Designing a minibinder against a Caloramator 2Fe-2S domain protein

The target is a 2Fe-2S iron-sulfur cluster binding domain-containing protein from Caloramator.

Target sequence: MKIHVRVNEKDREMEIQGSETVYDILKSLNITSVRKSCDTGVCGLCTVLLNGKPIPSCSYLAAKADGCSITTIEGIEEEAERFGKLMNEEGAVQCAYCSPSFVLAVVSMKDNLKSFDDESINRYLAGNLCRCSGYQVHLRAIKRYLGVIE

Starting binder sequence: GSLSFEELFEEFKEAAKEFLIENGFSEDTAEEIIEKLEELFEEFLDEDLDWWWFSFVTSDGVFGVLILDKDDPDAYLSIRKDGELFTAFAN

Structure prediction before any mutation:
């Protein structure tokens, strides 16, 4: 079947199999920033934005993404750089959790969260990424990025 | 009129159960998955979020992802069993 998607503001038309995922089509387009450490949706490392909302690309059918906009880290370089600087300033350096999927989730918060208190930010990360406590170390950098604190 | 978000989710659960049975899942596994969906939907309603995705695992090792969005009442469920992906969603 043929689908039309916009990937990082670039229109793409492609032929897909009915079982292909968003992860599969991004890989076929040579977008290598998207990672996968599991096939179960548990790890959250495959997270991309679909119409501005985080999804686990390895568990989302490409056919369902027809007519949608997909954003990977390449599509938010300025925002990723801004957040990365704040992470460095706060000393919140972790190689595994500074992944593109984590950065995408943080950048998406401005359009998807109603409030930016600690509890709301932590629930957003847990519900959209792997359920672990590691993201609390980064909370101050996130709040500075969102403009909640200086 | 139109169905509420809660009413649409109830219809989705019934359709998802039928889908699971048709695709070879046991009644016990299908019921466990539906119970997980009910628990997650209740959590979603209790939280002040408009959008959420969840992962879960059944007692027999079946993995699932549920995506809920109040602005788009189409629930999305993907299930993995033995590396194979099974997907159910409302139109």

All structures and outcomes are computed rather than measured, with each effect judged by comparing predicted interfaces.

The first trial makes the swaps Y76K/T87V. In the binder's third strand, Tyr76 hydrogen-bonds to the backbone of target Ser59 and Leu61 and lies against Tyr60 and Lys64, while Thr87 in the fourth strand touches target Leu61. Predicted binding is greatly reduced relative to the starting design, which remains the parent sequence. The variant has no reliable docked position, so its contacts cannot be read.

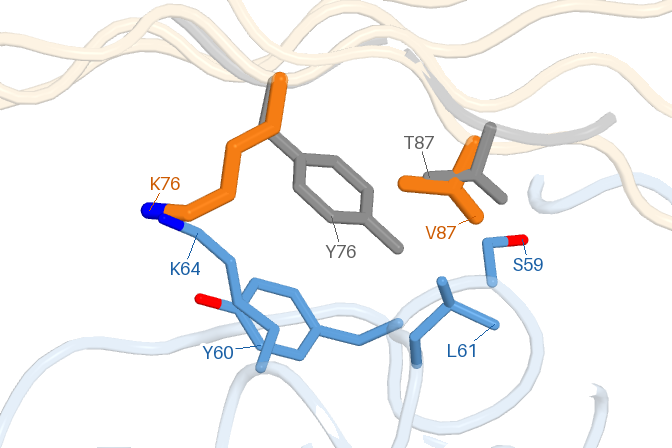
Y76K/T87V overlaid on the parent's pose near target Ser59, Tyr60, Leu61 and Lys64, with old side chains gray, new ones orange and target residues blue. Each close-up shows one of several predicted models, with close polar atoms joined by dashes; only those that persist from model to model count as bonds in the text.

The second trial, V65L/T87Y, enlarges two binder residues: Val65 in the second strand, which rests on target Ser59, and Thr87 beside target Leu61. The modelled interaction gets weaker, and the variant's placement is uncertain. One or both larger side chains may crowd this surface.

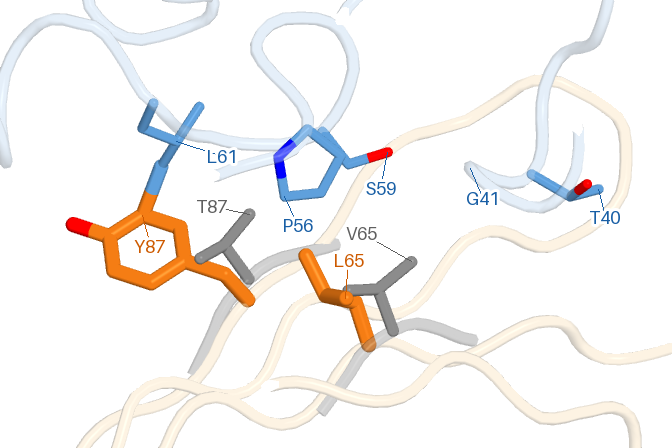
V65L/T87Y near target Pro56, Ser59 and Leu61.

In S55A/R80A, the binder's first-strand Ser55 only grazes target Gly41 and Val42, whereas third-strand Arg80 lies along target Asp39 and hydrogen-bonds to the backbone of Asp39 and Cys58. Predicted affinity falls sharply, and no dependable complex emerges. Losing the arginine's hydrogen bonds is a plausible cause, though the swaps are not separated.

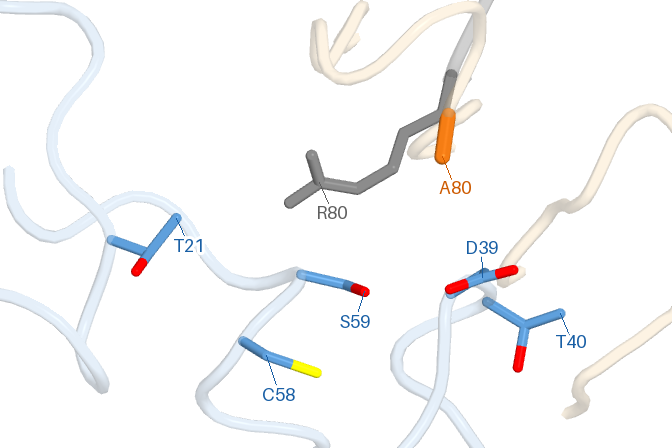
R80A near target Asp39 and Cys58.

Next, Y76K alone replaces the tyrosine that contacts target Ser59 through Leu61 and Lys64. The modelled interface deteriorates severely, again without a trustworthy pose, so this swap is enough to account for the first trial. Lysine lacks the ring and hydroxyl, and its positive charge probably sits poorly beside target Lys64.

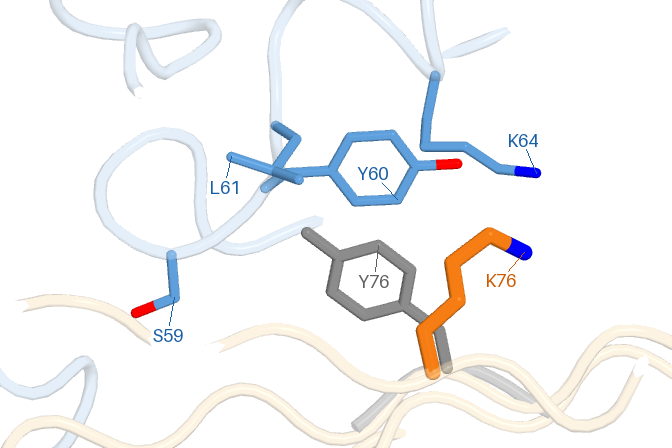
Y76K near target Ser59, Tyr60, Leu61 and Lys64.

L49I alters a binder loop residue that makes only glancing contact with target Leu113. Predicted binding is greatly improved, and this variant becomes the parent sequence. Ile49 settles against target Leu113 and Tyr124, and binder Trp51 gains a hydrogen bond to the backbone of target Pro54. Isoleucine branches closer to the backbone than leucine, a shape that appears to fit this hydrophobic patch better.

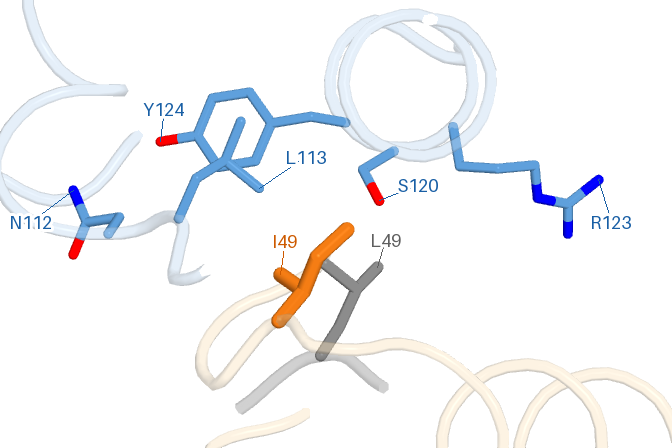
L49I near target Leu113 and Tyr124.

E43Q/D50Q neutralizes two binder acids. Glu43 in the second helix forms a salt bridge with target Arg123, and loop residue Asp50 forms one with target Lys114. Predicted affinity falls. Gln43 has no lasting contact, Gln50 merely brushes target Asn112 and Lys114, and binder Trp53, Phe63 and Ser78 lose some packing. Removing both charge pairs may loosen the fit, although their separate contributions are unknown.

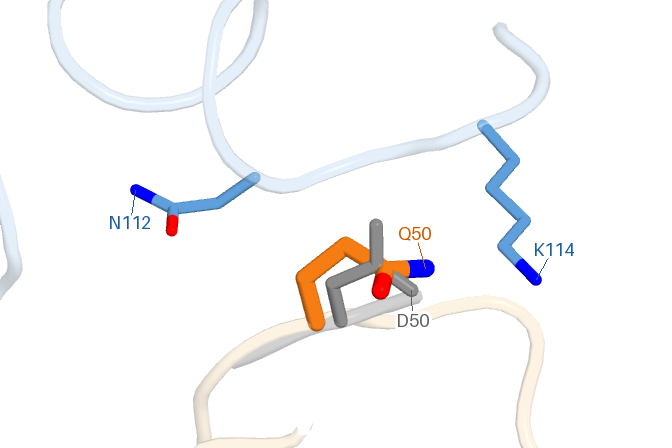
D50Q near target Asn112 and Lys114.

The swaps F63Y/F89L act on binder Phe63, which lies on target Thr40 and Val42 from the second strand, and Phe89, which meets target Lys64 from the fourth. The modelled interaction gets much weaker. Both new residues keep those partners, and although binder Ser78 loses its packing against target Ser59, the contacts do not explain so large a drop.

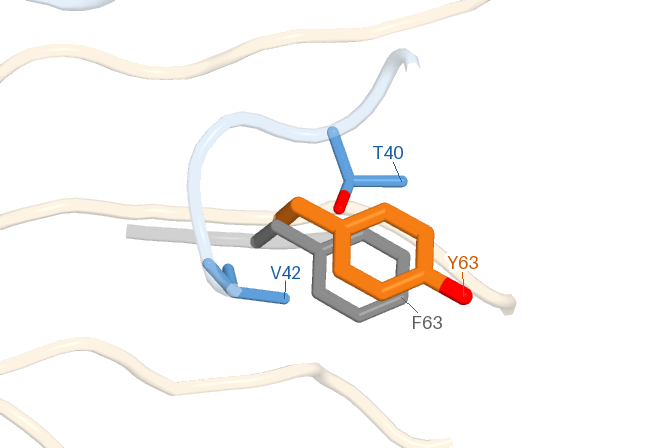
F63Y near target Thr40 and Val42.

W52F shrinks a first-strand tryptophan that leans on target Arg123 and hydrogen-bonds to its backbone. Predicted binding is strongly reduced. Phe52 touches target Arg123, Tyr124 and Gly127 but makes no hydrogen bond, while binder Trp53 and Phe63 lose contact with target Gly44 and Val42, respectively. The indole NH, which phenylalanine lacks, may help hold the strand in place.

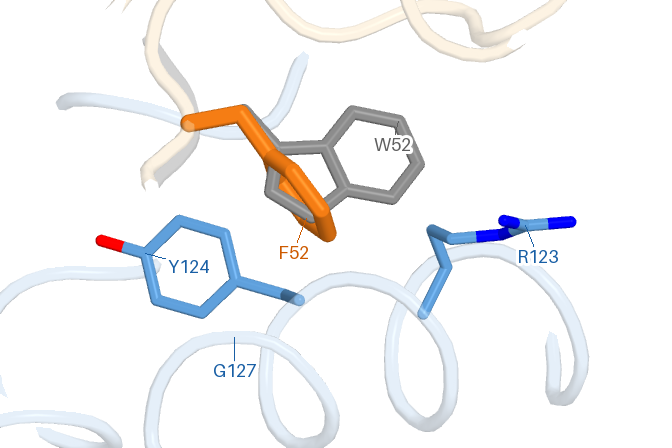
W52F near target Arg123, Tyr124 and Gly127.

In W53S/N91Y, the binder's first-strand Trp53 covers target Gly44, Pro54, Pro56 and Gly127, while its terminal Asn91 scarcely reaches target Lys64. The modelled interface deteriorates greatly. Ser53 hydrogen-bonds to the backbone of target Gly127 and, through its own backbone, to Asn128, and Tyr91 finds no stable partner. The new bonds probably cannot replace the broad ring's packing, though N91Y may also contribute.

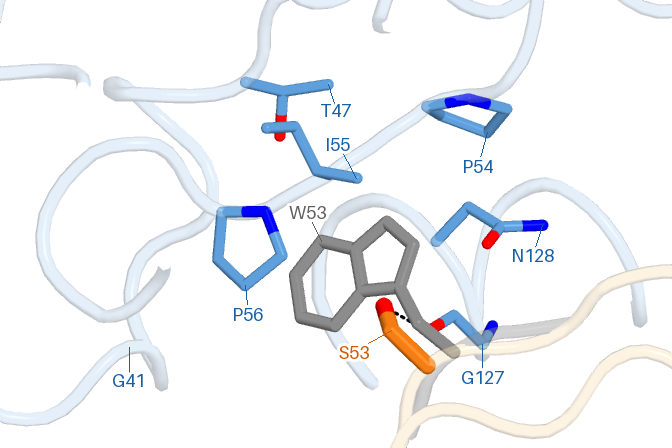
W53S near target Pro54, Pro56, Gly127 and Asn128.

D50N/W51Y changes binder Asp50, the salt-bridge partner of target Lys114, and first-strand Trp51, which rests on target Lys53 and Pro54 and hydrogen-bonds to the Pro54 backbone. Predicted affinity rises, and both swaps enter the parent sequence. Asn50 only skims Lys114, so that salt bridge is dispensable here. Tyr51 keeps the tryptophan's contacts and adds packing and a hydrogen bond with target Asn128. Binder Trp53 also gains a backbone-to-backbone hydrogen bond with target Gly127, and Phe54 reaches target Arg131. The smaller ring may let the strand seat more closely, but neither swap is tested alone.

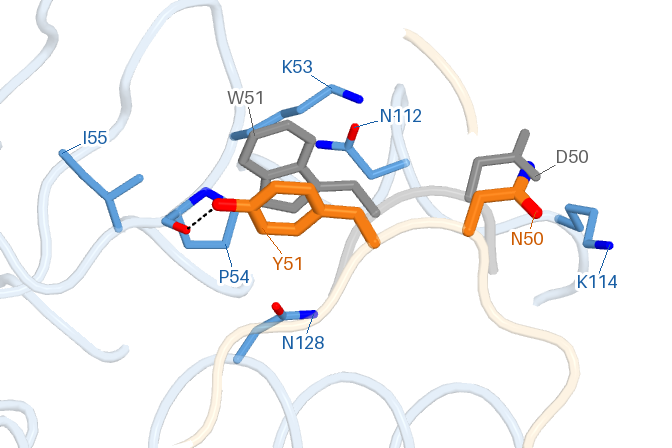
D50N/W51Y near target Lys53, Pro54, Lys114 and Asn128.

D48W/N50Q returns to the binder loop, where Asp48 forms a salt bridge with target Lys114 and Asn50 lightly touches the same residue. Predicted binding drops steeply. Trp48 makes only faint contacts, Gln50 touches and hydrogen-bonds to target Asn112, and binder Trp53 loses hydrogen bonds to target Gly127 and Asn128. Trading a charge pair for bulk may displace the neighboring strand.

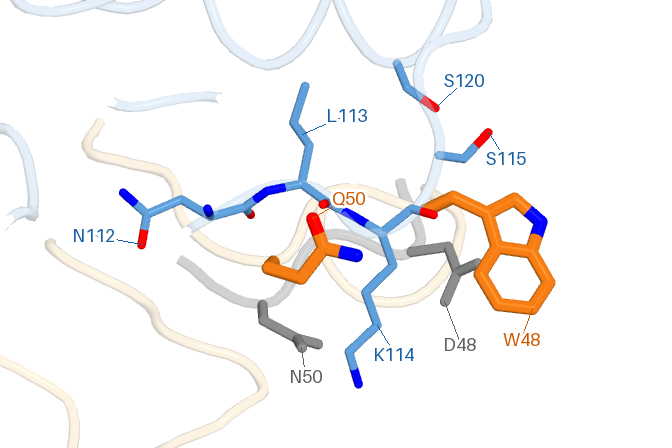
D48W/N50Q near target Asn112, Leu113, Lys114 and Ser115.

D48Y/R80N replaces the same aspartate, paired with target Lys114, together with the arginine that bonds to the backbone of target Asp39 and Cys58. The modelled interaction becomes far weaker, with no well-defined binding position. Tyrosine carries no charge, and asparagine is probably too short to stand in for arginine; either change could be responsible.

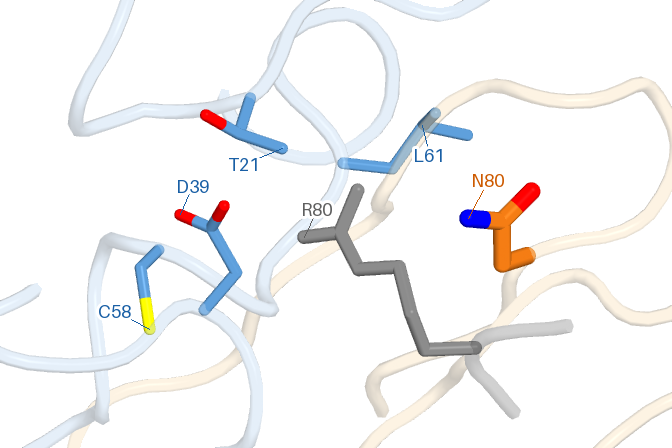
R80N overlaid on the parent's pose near target Asp39 and Cys58.

R80K/L85R keeps a positive charge at binder position 80, beside target Asp39 and Cys58, and adds one at fourth-strand Leu85, which touches target Ser59. Predicted affinity falls a long way, and the docking is again unreliable. Lysine may be unable to reproduce arginine's spread of hydrogen bonds, or Arg85 may disturb the packing nearby.

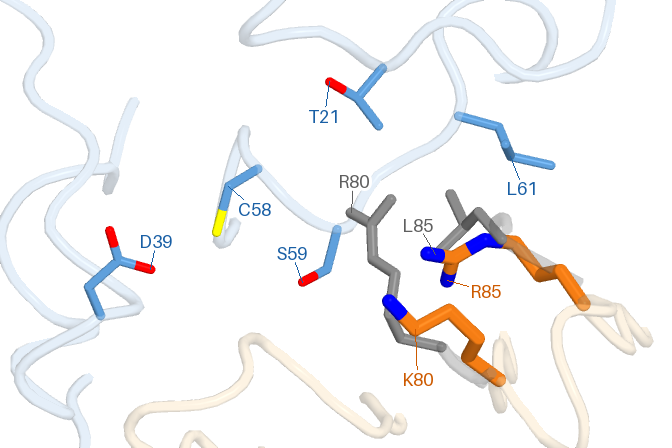
R80K/L85R near target Asp39, Cys58 and Ser59.

D74Y replaces the binder's third-strand aspartate that forms a salt bridge with target Lys64. Predicted binding is reduced. Tyr74 holds no persistent contact, binder Lys70 comes close to the like-charged target Lys114, and binder Trp53 loses hydrogen bonds to target Gly127 and Asn128. The salt bridge likely helps orient the whole sheet.

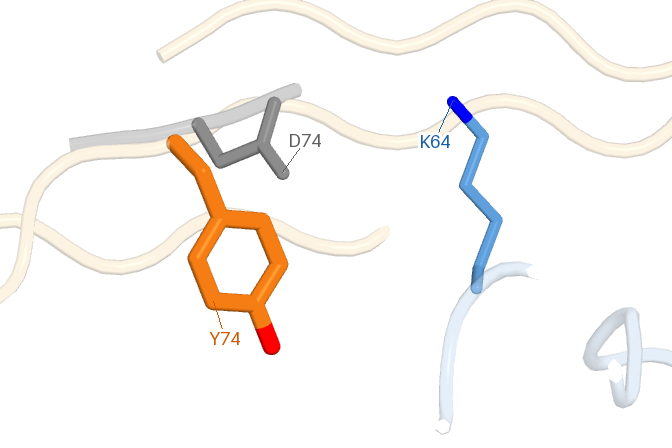
D74Y near target Lys64.

F54Q puts a neutral polar side chain in place of the binder's first-strand Phe54, which lies against target Gly127 and Arg131. The modelled interface deteriorates markedly. With no credible pose for the variant, its contacts offer no explanation.

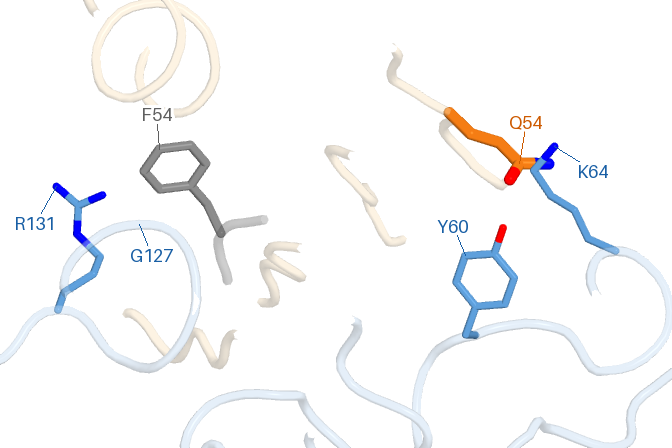
F54Q overlaid on the parent's pose near target Gly127 and Arg131.

F54E/F63H replaces that same ring by target Gly127 and Arg131, along with binder Phe63 on target Thr40 and Val42. The modelled interaction gets stronger, and both swaps are kept. Glu54 touches target Ala126, His63 retains only Thr40, and binder Trp52 and Trp53 lose some contacts around target Gly127 and Asn128, so the contacts do not explain the gain. A negative charge near target Arg131 might distinguish glutamate from glutamine, but no salt bridge is seen, and His63 could equally be responsible.

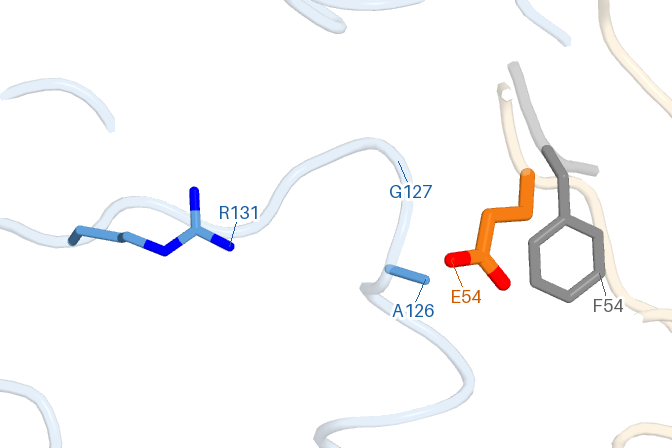
F54E near target Ala126, Gly127 and Arg131.

This variant is the best design overall. It carries L49I/D50N/W51Y/F54E/F63H, its interface is modelled with confidence, and its predicted binding is greatly improved over the start.

Final binder sequence: GSLSFEELFEEFKEAAKEFLIENGFSEDTAEEIIEKLEELFEEFLDEDINYWWESFVTSDGVHGVLILDKDDPDAYLSIRKDGELFTAFAN

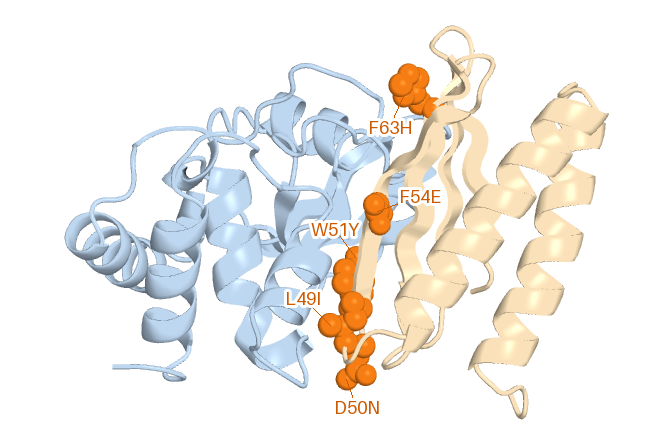
The final complex, with the target pale blue, the binder pale orange and side chains that differ from the start as orange spheres.

The predictions favor a binder that sets isoleucine at position 49 against target Leu113 and follows it with aromatic side chains: tyrosine at 51 over target Lys53 and Pro54, tryptophan at 52, and tryptophan at 53 over target Pro56 and Gly127. They also favor Tyr76 and Arg80, which hydrogen-bond to the target backbone at Ser59 and Leu61 and at Asp39 and Cys58, respectively. The case for Trp53 and Arg80 rests on paired swaps. Acids suit the target's basic residues, with binder Asp74 facing Lys64, Asp69 facing Lys53, and Glu43 and Glu47 facing Arg123. Asn50 is supported only together with Tyr51, and Glu54 only together with His63.

The predictions disfavor lysine at binder position 76, phenylalanine at 52, glutamine at 54 and tyrosine at 74. Less certainly, they argue against shrinking Trp53, replacing Arg80 or putting a bulky ring in place of Asp48.